Nanobody design against a helicase-associated domain from Prevotella

A lysine stands out on this target, a long, positively charged side chain between a small alanine and a hydrophobic valine on the face of a helix. Acidic residues lie farther along the same face. The target is a helicase-associated domain-containing protein from Prevotella, possibly just one domain of it, and the binder is a nanobody of 115 residues. All structures and binding outcomes here are predictions, with no experimental data behind them.

Target sequence: MAEKKSRAEAWQDKYDALCAYVKVHRQFPDKKKEESRGLLNWWKYNKKRIKQGKMDQRRIEMLQKLSDMRDEAYIKF

Starting nanobody: QVQLQESGGGLVQAGGSLRLSCAVSGITASDYTMYWYRQAPGKQRELVAIILKDGTTLYADSAKGRFTISRDNTKNTVYLQMDNLKPEDTAVYYCNAERAGVDYWGQGTQVTVSS

Predicted complex (target, then binder):
């Protein structure tokens, strides 16, 4: 029987994909490029959830570490 | 016990090709983000290529257009096809599996490209 991806697994997959992107490019995806816009939208969604108090501390720390991997010249959000 | 075993390295003339293999045991490679890194003597280890759990691939600028990462889930093996090799590609190549801050490394395989 084929396994269905849980919401937790889906979140981790997006985290890992954005993490890999930043390891290669040292910046978040450009909103003008369709092939990577989904990862940027995912990041923005998570930031919104943090502001709303709807995210656990472990994930907040993971997102902070991901953000810190960027070169400072590219941190705009 | 988790093991990543690289193979396929060797001596090749510039312009040639090699295919590296990373045989994975103890974990399922498709559950991890799989990386190839390389380290030349006297240099820092650098990223070469990435394959994500869903099969999406990413490449460092030095590898784009020449190297291809792939995964064969039936063999639990990750590959790096290296074409149009240059002396600058000479390094020890390492396979790495990472998920949620946990990672595993292979021992590396030497690639030497002669001019």
């Amino acid at each position: 029987m084929a396994e269905k991806k849980s919401r937790a697994e889906a979140w981790q997959d997006k985290y890992d994909a954005l993490c890999a992107y930043v390891k290669v490019h040292r910046q978040f995806p450009d909103k003008k490029k369709e092939e990577s816009r989904g990862l940027l939208n995912w990041w923005k969604y998570n930031k919104k959830r943090i502001k709303q108090g709807k995210m656990d501390q472990r994930r907040i720390e993971m997102l902070q570490k991901l953000s810190d991997m960027r070169d400072e010249a590219y941190i705009k959000f | 016990q988790v093991q990543l075993q690289e193979s396929g390295g060797g001596l090749v003339q510039a312009g040639g090709s090699l295919r590296l293999s990373c045989a994975v045991s103890g974990i399922t490679a498709s559950d991890y983000t799989m990386y190839w890194y390389r380290q030349a003597p006297g240099k820092q280890r650098e990223l070469v290529a990435i394959i994500l759990k869903d099969g999406t691939t990413l490449y460092a600028d030095s590898a784009k257009g020449r190297f291809t990462i792939s995964r064969d889930n039936t063999k639990n093996t990750v590959y790096l096809q290296m074409d149009n090799l240059k002396p600058e590609d000479t390094a020890v190549y390492y396979c790495n599996a990472e998920r949620a801050g946990v990672d595993y490394w292979g021992q590396g395989t030497q690639v030497t490209v002669s001019s």

Numbering runs sequentially along each chain and follows no antibody scheme. At the start, the target's Lys23 meets the binder's Tyr35 in CDR1, Glu98 in CDR3 and Leu47 in the framework. In CDR2, Ile50, Leu52 and Leu58 cover the target's Ala17, Ala20, Tyr21 and Val24, while Lys53 pairs with its Asp13. The binder's Ala100 rests against the target's Gln12. Replacements are always in the binder, and each variant is compared with its parent, the best design up to that point.

What happens with T33V in CDR1 and A100S in CDR3? Computed binding is about level, so the parent stays. The binder's Thr33 only grazes the target's Asp16, whereas valine packs against it. Ser100 keeps alanine's contact with the target's Gln12 and adds a hydrogen bond, and the binder's Lys53 gains a salt bridge to Asp16. Extra contacts need not improve a design, perhaps because polar groups give up water to make them.

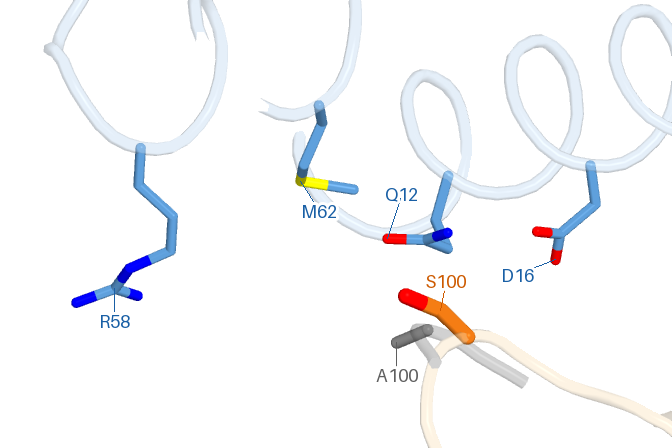
A100S near the target's Gln12, Asp16, Arg58 and Met62, with the old side chain gray, the new one orange and target residues blue. These views use one predicted model apiece and draw its polar contacts as dashes; the text follows the consensus of the predictions, so the two can differ.

How does Y35K in CDR1 fare? It ranks worse and is dropped. The binder's Tyr35 lies against the target's Lys23 and hydrogen-bonds to it, but with lysine there the model finds no reliable pose. Two positive charges facing each other are a likely cause.

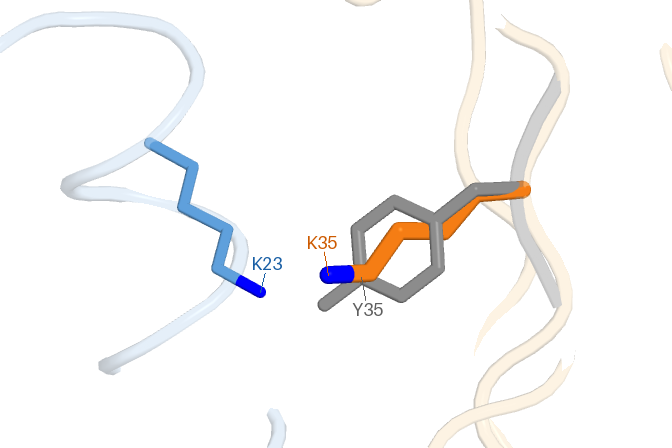
Y35K laid onto the parent's pose, beside the target's Lys23.

What does L52Y do in CDR2? The calculation disfavors it. The binder's Leu52 sits on the target's Ala17, and the tyrosine variant has no dependable placement. Alanine leaves the helix surface close at hand, which may suit leucine better than a long, rigid ring.

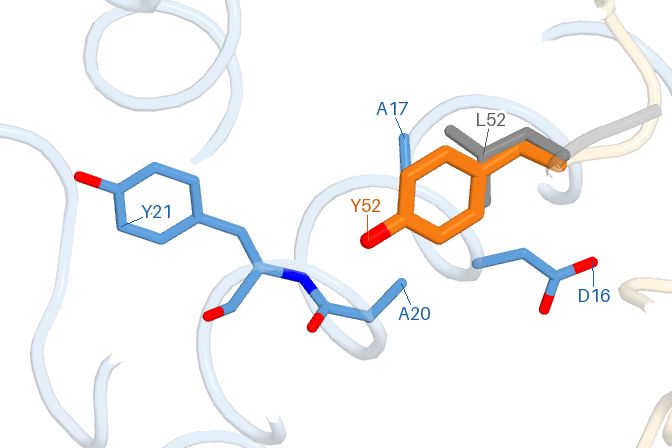
L52Y laid onto the parent's pose, near the target's Asp16, Ala17, Ala20 and Tyr21.

And I50W with K53Q, both in CDR2? This variant is less likely to bind, by the model. In the parent, Ile50 covers the target's Ala20 and Val24, and Lys53 forms a salt bridge with its Asp13. Tryptophan adds much bulk and glutamine removes a charge, but the pose becomes uncertain and the blame cannot be divided.

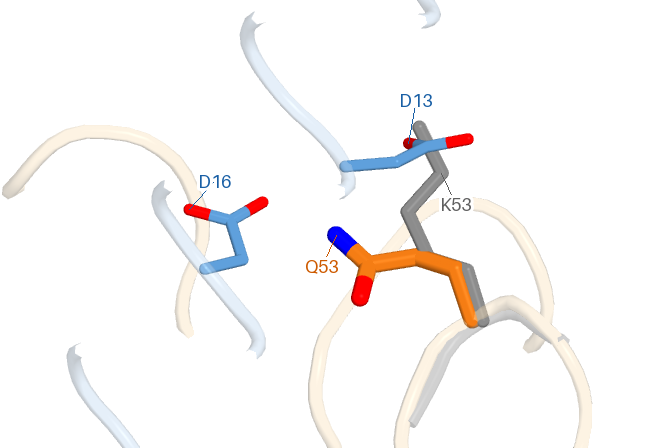
K53Q laid onto the parent's pose, near the target's Asp13 and Asp16.

What is the effect of Y35F? It ranks about the same, and the parent is kept. Phenylalanine still lies against the target's Lys23 but lacks the hydroxyl that hydrogen-bonded to it, while the binder's Lys53 picks up a salt bridge to the target's Asp16. That hydrogen bond seems dispensable as long as the ring remains.

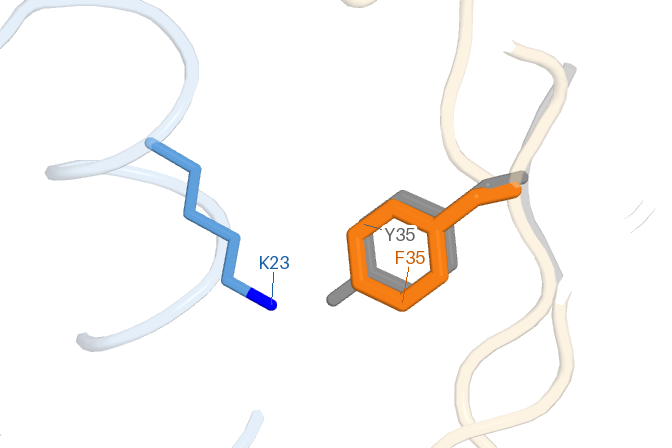
Y35F beside the target's Lys23.

How do L52F and L58V work together in CDR2? Computed binding goes down. The two binder leucines cover the target's Ala17, Ala20 and Tyr21, and no convincing pose survives enlarging one and shortening the other. This is consistent with a ring being awkward at 52, though valine could equally be responsible.

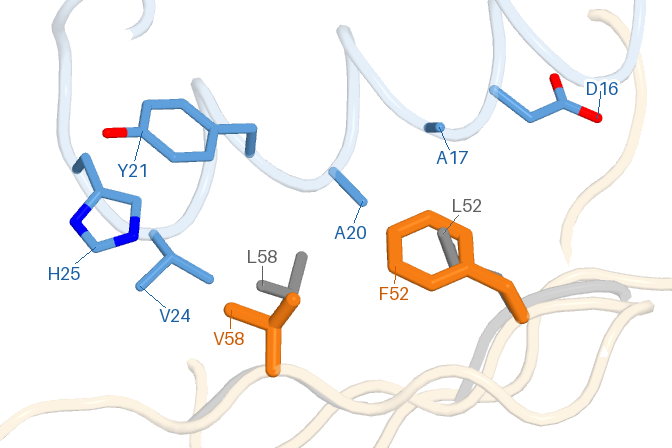
L52F and L58V near the target's Ala17, Ala20, Tyr21 and Val24.

What comes of T33A in CDR1? The variant is favored by the calculation and becomes the parent. Threonine only brushed the target's Asp16, and alanine makes no lasting contact. The gain appears elsewhere: the binder's Arg99 in CDR3 now lies against the target's Gln12 and forms salt bridges with Asp13 and Asp16. A smaller residue at 33 may let the loops settle closer to this acidic stretch.

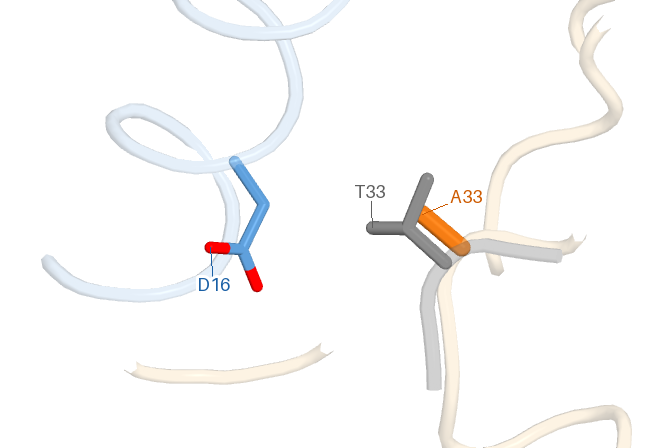
T33A beside the target's Asp16.

Where does L58E leave the design? It ranks far worse than the new parent, in which the binder's Leu58 rests on the target's Ala20 and Val24. The glutamate variant cannot be placed with confidence. A carboxylate is costly to bury against nonpolar side chains, which plausibly contributes.

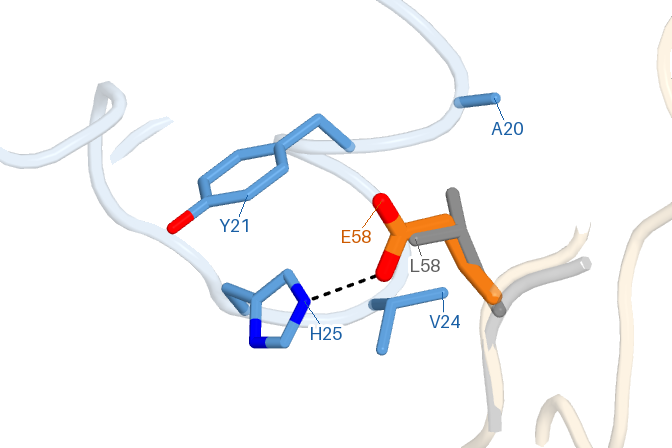
L58E near the target's Ala20, Tyr21, Val24 and His25.

What about Y35I with L58M? The pair is far inferior by the score, with no trustworthy pose. Both replacements are hydrophobic, but isoleucine offers the target's Lys23 neither a ring nor a polar partner, and methionine presents a more flexible shape to its Ala20 and Val24. Either could account for the loss.

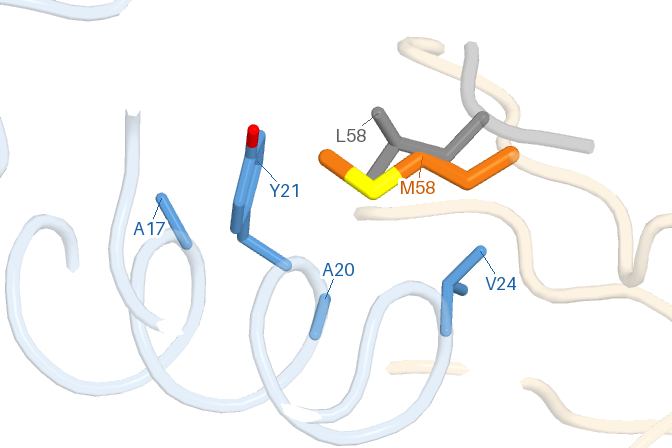
L58M near the target's Ala17, Ala20, Tyr21 and Val24.

What does A100R do in CDR3? Computed binding falls steeply. The binder's Ala100 fits against the target's Gln12, and arginine leaves the complex poorly defined. Serine was tolerated here in an earlier pair, so the trouble may be size, or positive charge near the target's Arg58.

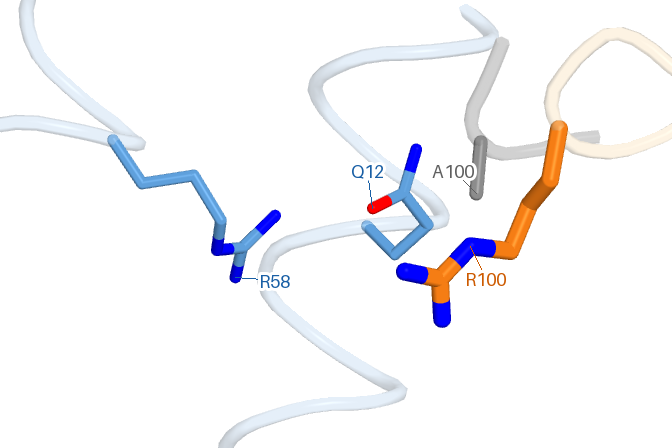
A100R near the target's Gln12 and Arg58.

How does the model treat Y59D in CDR2 with R99K in CDR3? It finds the variant much less likely to bind and settles on no pose. The binder's Tyr59 hardly reaches the target's Val24, while Arg99 engages its Gln12, Asp13 and Asp16. Lysine keeps the charge but lacks the broad guanidinium group that can span two carboxylates. Losing Tyr59 might also unsettle the nanobody itself.

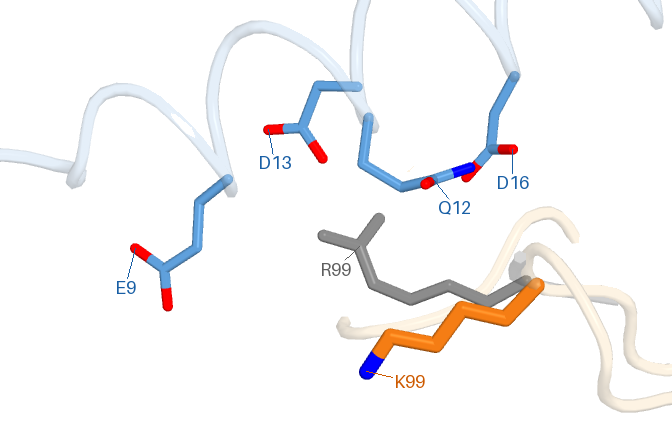
R99K laid onto the parent's pose, near the target's Glu9, Gln12, Asp13 and Asp16.

What follows from K53T in CDR2 and E98V in CDR3? The calculation strongly disfavors them. Each removes a salt bridge, one from the binder's Lys53 to the target's Asp13 and one from the binder's Glu98 to the target's Lys23. Short, neutral side chains cannot reproduce these pairings, and the docking becomes unreliable, though the separate costs are unknown.

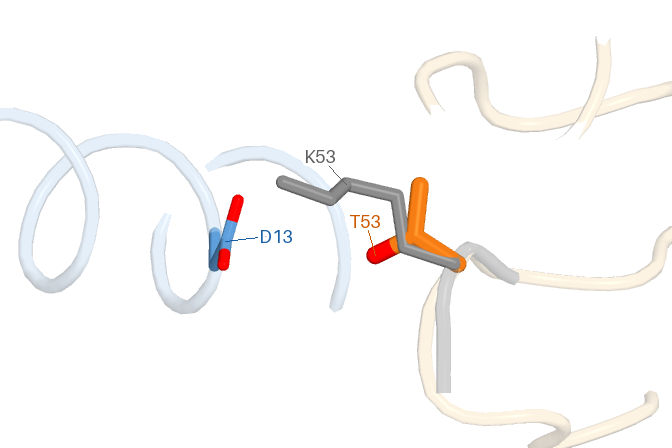
K53T laid onto the parent's pose, beside the target's Asp13.

And R99K alongside A100P? This variant ranks far worse and has no clear binding mode. Both original residues touch the target's Gln12, and Arg99 also holds its two aspartates. Proline restricts the CDR3 backbone, so it could do harm independently of the lysine.

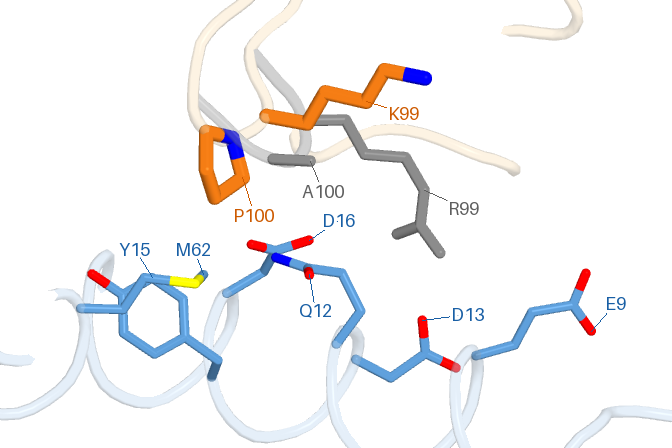
A100P and R99K near the target's Gln12, Asp13, Tyr15 and Asp16.

How do I50K and R99H fare? They are much inferior by the score, and the pose is again uncertain. Lysine puts a charge where the binder's Ile50 covered the target's Ala20 and Val24. Histidine, shorter than arginine and mostly neutral, is an unlikely substitute in the salt bridges to Asp13 and Asp16. Both parts of the interface are altered at once.

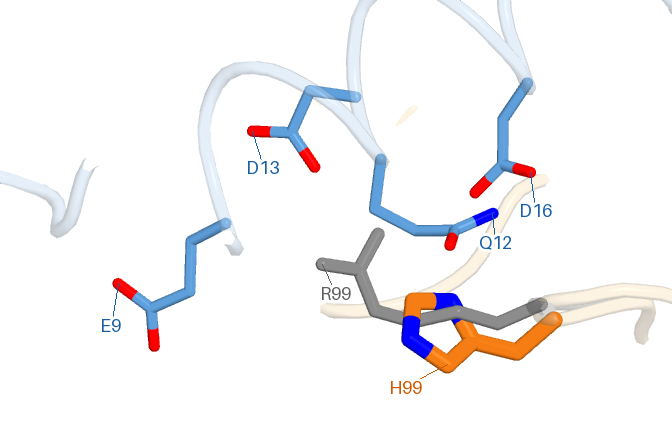
R99H laid onto the parent's pose, near the target's Glu9, Gln12, Asp13 and Asp16.

What does L58I do on its own? Computed binding drops sharply, with no secure pose. Isoleucine is as large and hydrophobic as leucine but branches nearer the backbone. Since every replacement at binder position 58 has been in a losing variant, the fit against the target's Ala20 and Val24 probably depends on leucine's particular shape.

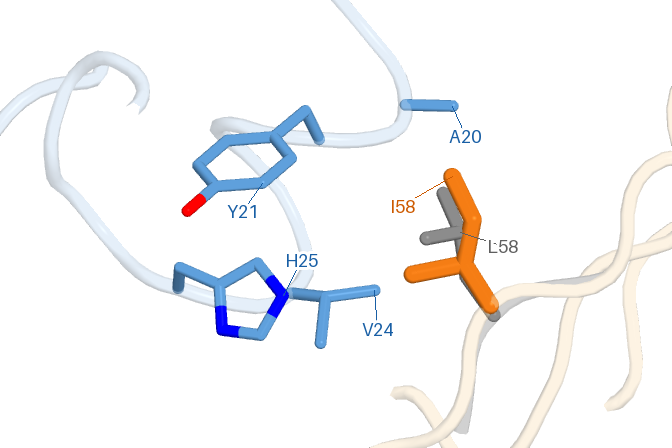
L58I near the target's Ala20, Tyr21, Val24 and His25.

What happens when Y35D is paired with I50V? The variant is far less likely to bind, by the model. Aspartate gives up the ring against the target's Lys23 while offering an opposite charge, and valine trims the cover over its Ala20 and Val24. With no reliable pose, it is unclear whether the charges meet or which replacement does the damage.

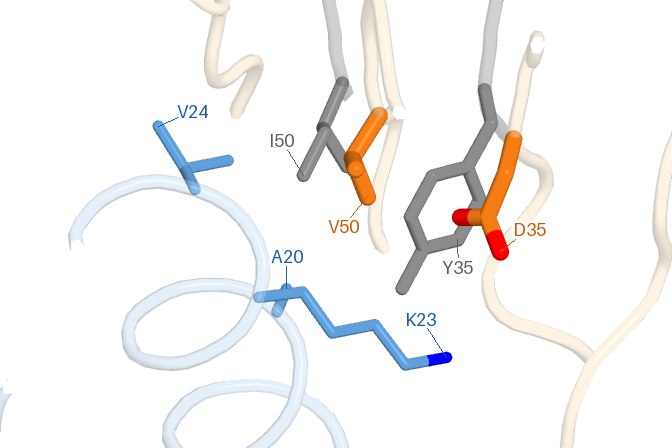
I50V and Y35D near the target's Ala20, Lys23 and Val24.

And when Y35D is paired with D31R, also in CDR1? Computed binding goes up, and this variant takes over as parent. The binder's Asp35 forms a salt bridge with the target's Lys23, and the pose shifts. In the binder, Ile50 trades the target's Val24 for Lys23, Leu52 trades Ala17 for Asp16, and Glu98 gains a hydrogen bond to Tyr15. Lys53 stops packing on the target's Asp13 but keeps its salt bridge.

Position 31 has no steady contact before or after, although reversing its charge may suit the target's acidic stretch from a distance. Neither replacement can be credited alone, but aspartate at 35 evidently fares differently depending on its companions.

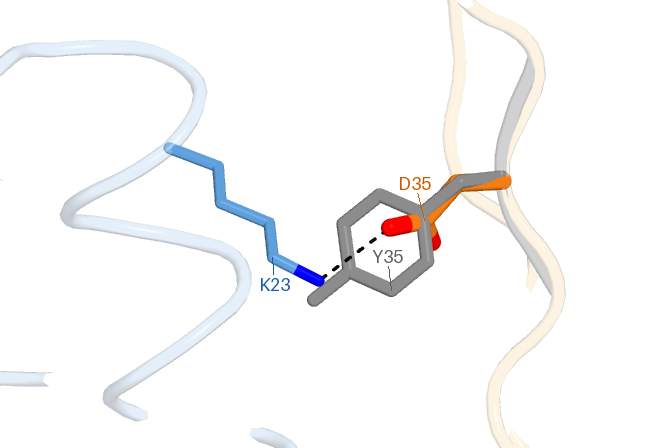
Y35D beside the target's Lys23, with the old binder laid onto the new pose.

What is the result of K53Q with R99Y? The variant ranks far better and becomes the parent. The binder's Gln53 exchanges a salt bridge to the target's Asp13 for hydrogen bonds and packing with both Asp13 and Asp16, as befits an amide that can donate to carboxylates. Arg99 no longer holds the target in the shifted parent, and Tyr99 makes no steady contact either.

CDR1 also engages: the binder's Arg31 pairs with the target's Glu9, Tyr32 lies against Gln12, and the backbone of Ala33 hydrogen-bonds to Asp16. The credit belongs to the pair of replacements. K53Q was earlier part of a losing variant, with a different partner and parent.

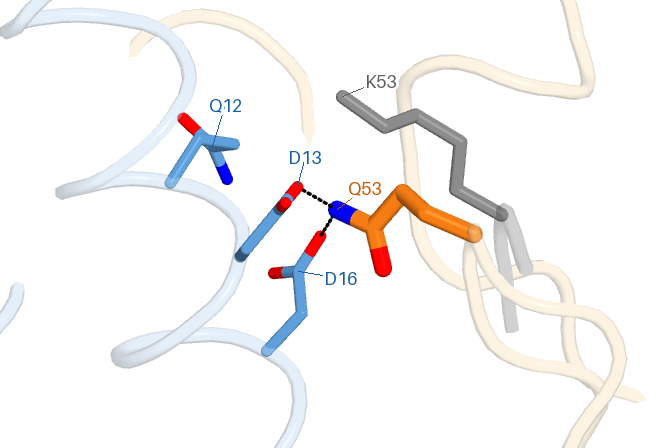
K53Q near the target's Gln12, Asp13 and Asp16.

What does A33W do in CDR1? It is heavily disfavored by the calculation and is discarded. The binder's Ala33 now packs against the target's Asp16 as well as bonding to it through the backbone, and tryptophan yields no credible pose. So close an approach probably leaves no room for a double ring.

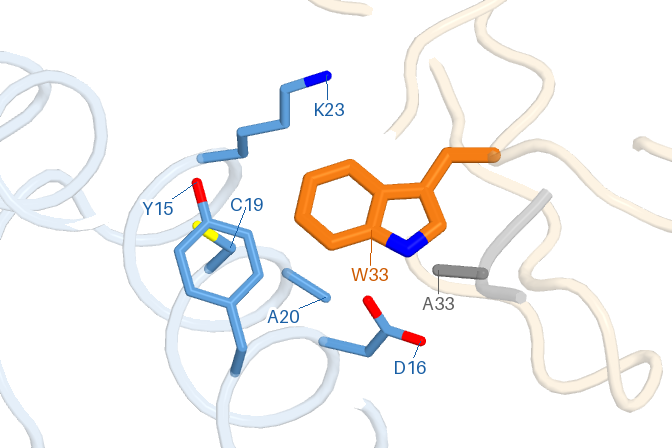
A33W near the target's Tyr15, Asp16, Cys19, Ala20 and Lys23.

The best design overall carries D31R, T33A, Y35D, K53Q and R99Y. It ranks far better than the start, and its predicted interface is confident.

Final nanobody: QVQLQESGGGLVQAGGSLRLSCAVSGITASRYAMDWYRQAPGKQRELVAIILQDGTTLYADSAKGRFTISRDNTKNTVYLQMDNLKPEDTAVYYCNAEYAGVDYWGQGTQVTVSS

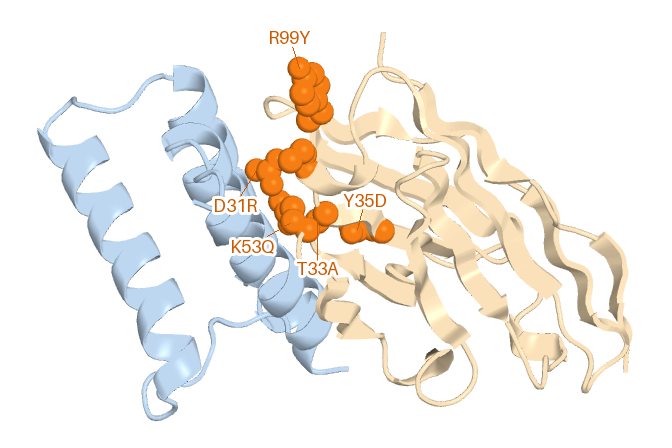
The whole final complex, with the target pale blue, the binder pale orange and side chains that differ from the start as orange spheres.

What does this target want from a binder? Along its acidic stretch, the predictions favor a small Ala33 whose backbone can reach the target's Asp16, together with Gln53 bonding to Asp13 and Asp16, Arg31 facing Glu9 and Tyr32 against Gln12. Over the target's Ala17, Ala20, Lys23 and Val24, they favor the original aliphatic set of Leu47, Ile50, Leu52 and Leu58.

The target's Lys23 accepts an aromatic ring at binder position 35 in the starting pose and pairs with Asp35 in the final one, reached with Arg31 and Ile50 present. In CDR3, Glu98 bonds to the target's Tyr15 and joins Asp103 in pairing with its Lys65, while Ala100 rests on its Arg58. The binder's Arg99 appears important only in the pose where it reaches the aspartates.

The predictions argue against large side chains at 33 and 100, lysine at 35, rings at 52 and even a conservative replacement of Leu58. Bulk or charge at 50 also looks risky, though it was tried only in pairs. Each preference is best read together with the pose and neighbors in which it was found.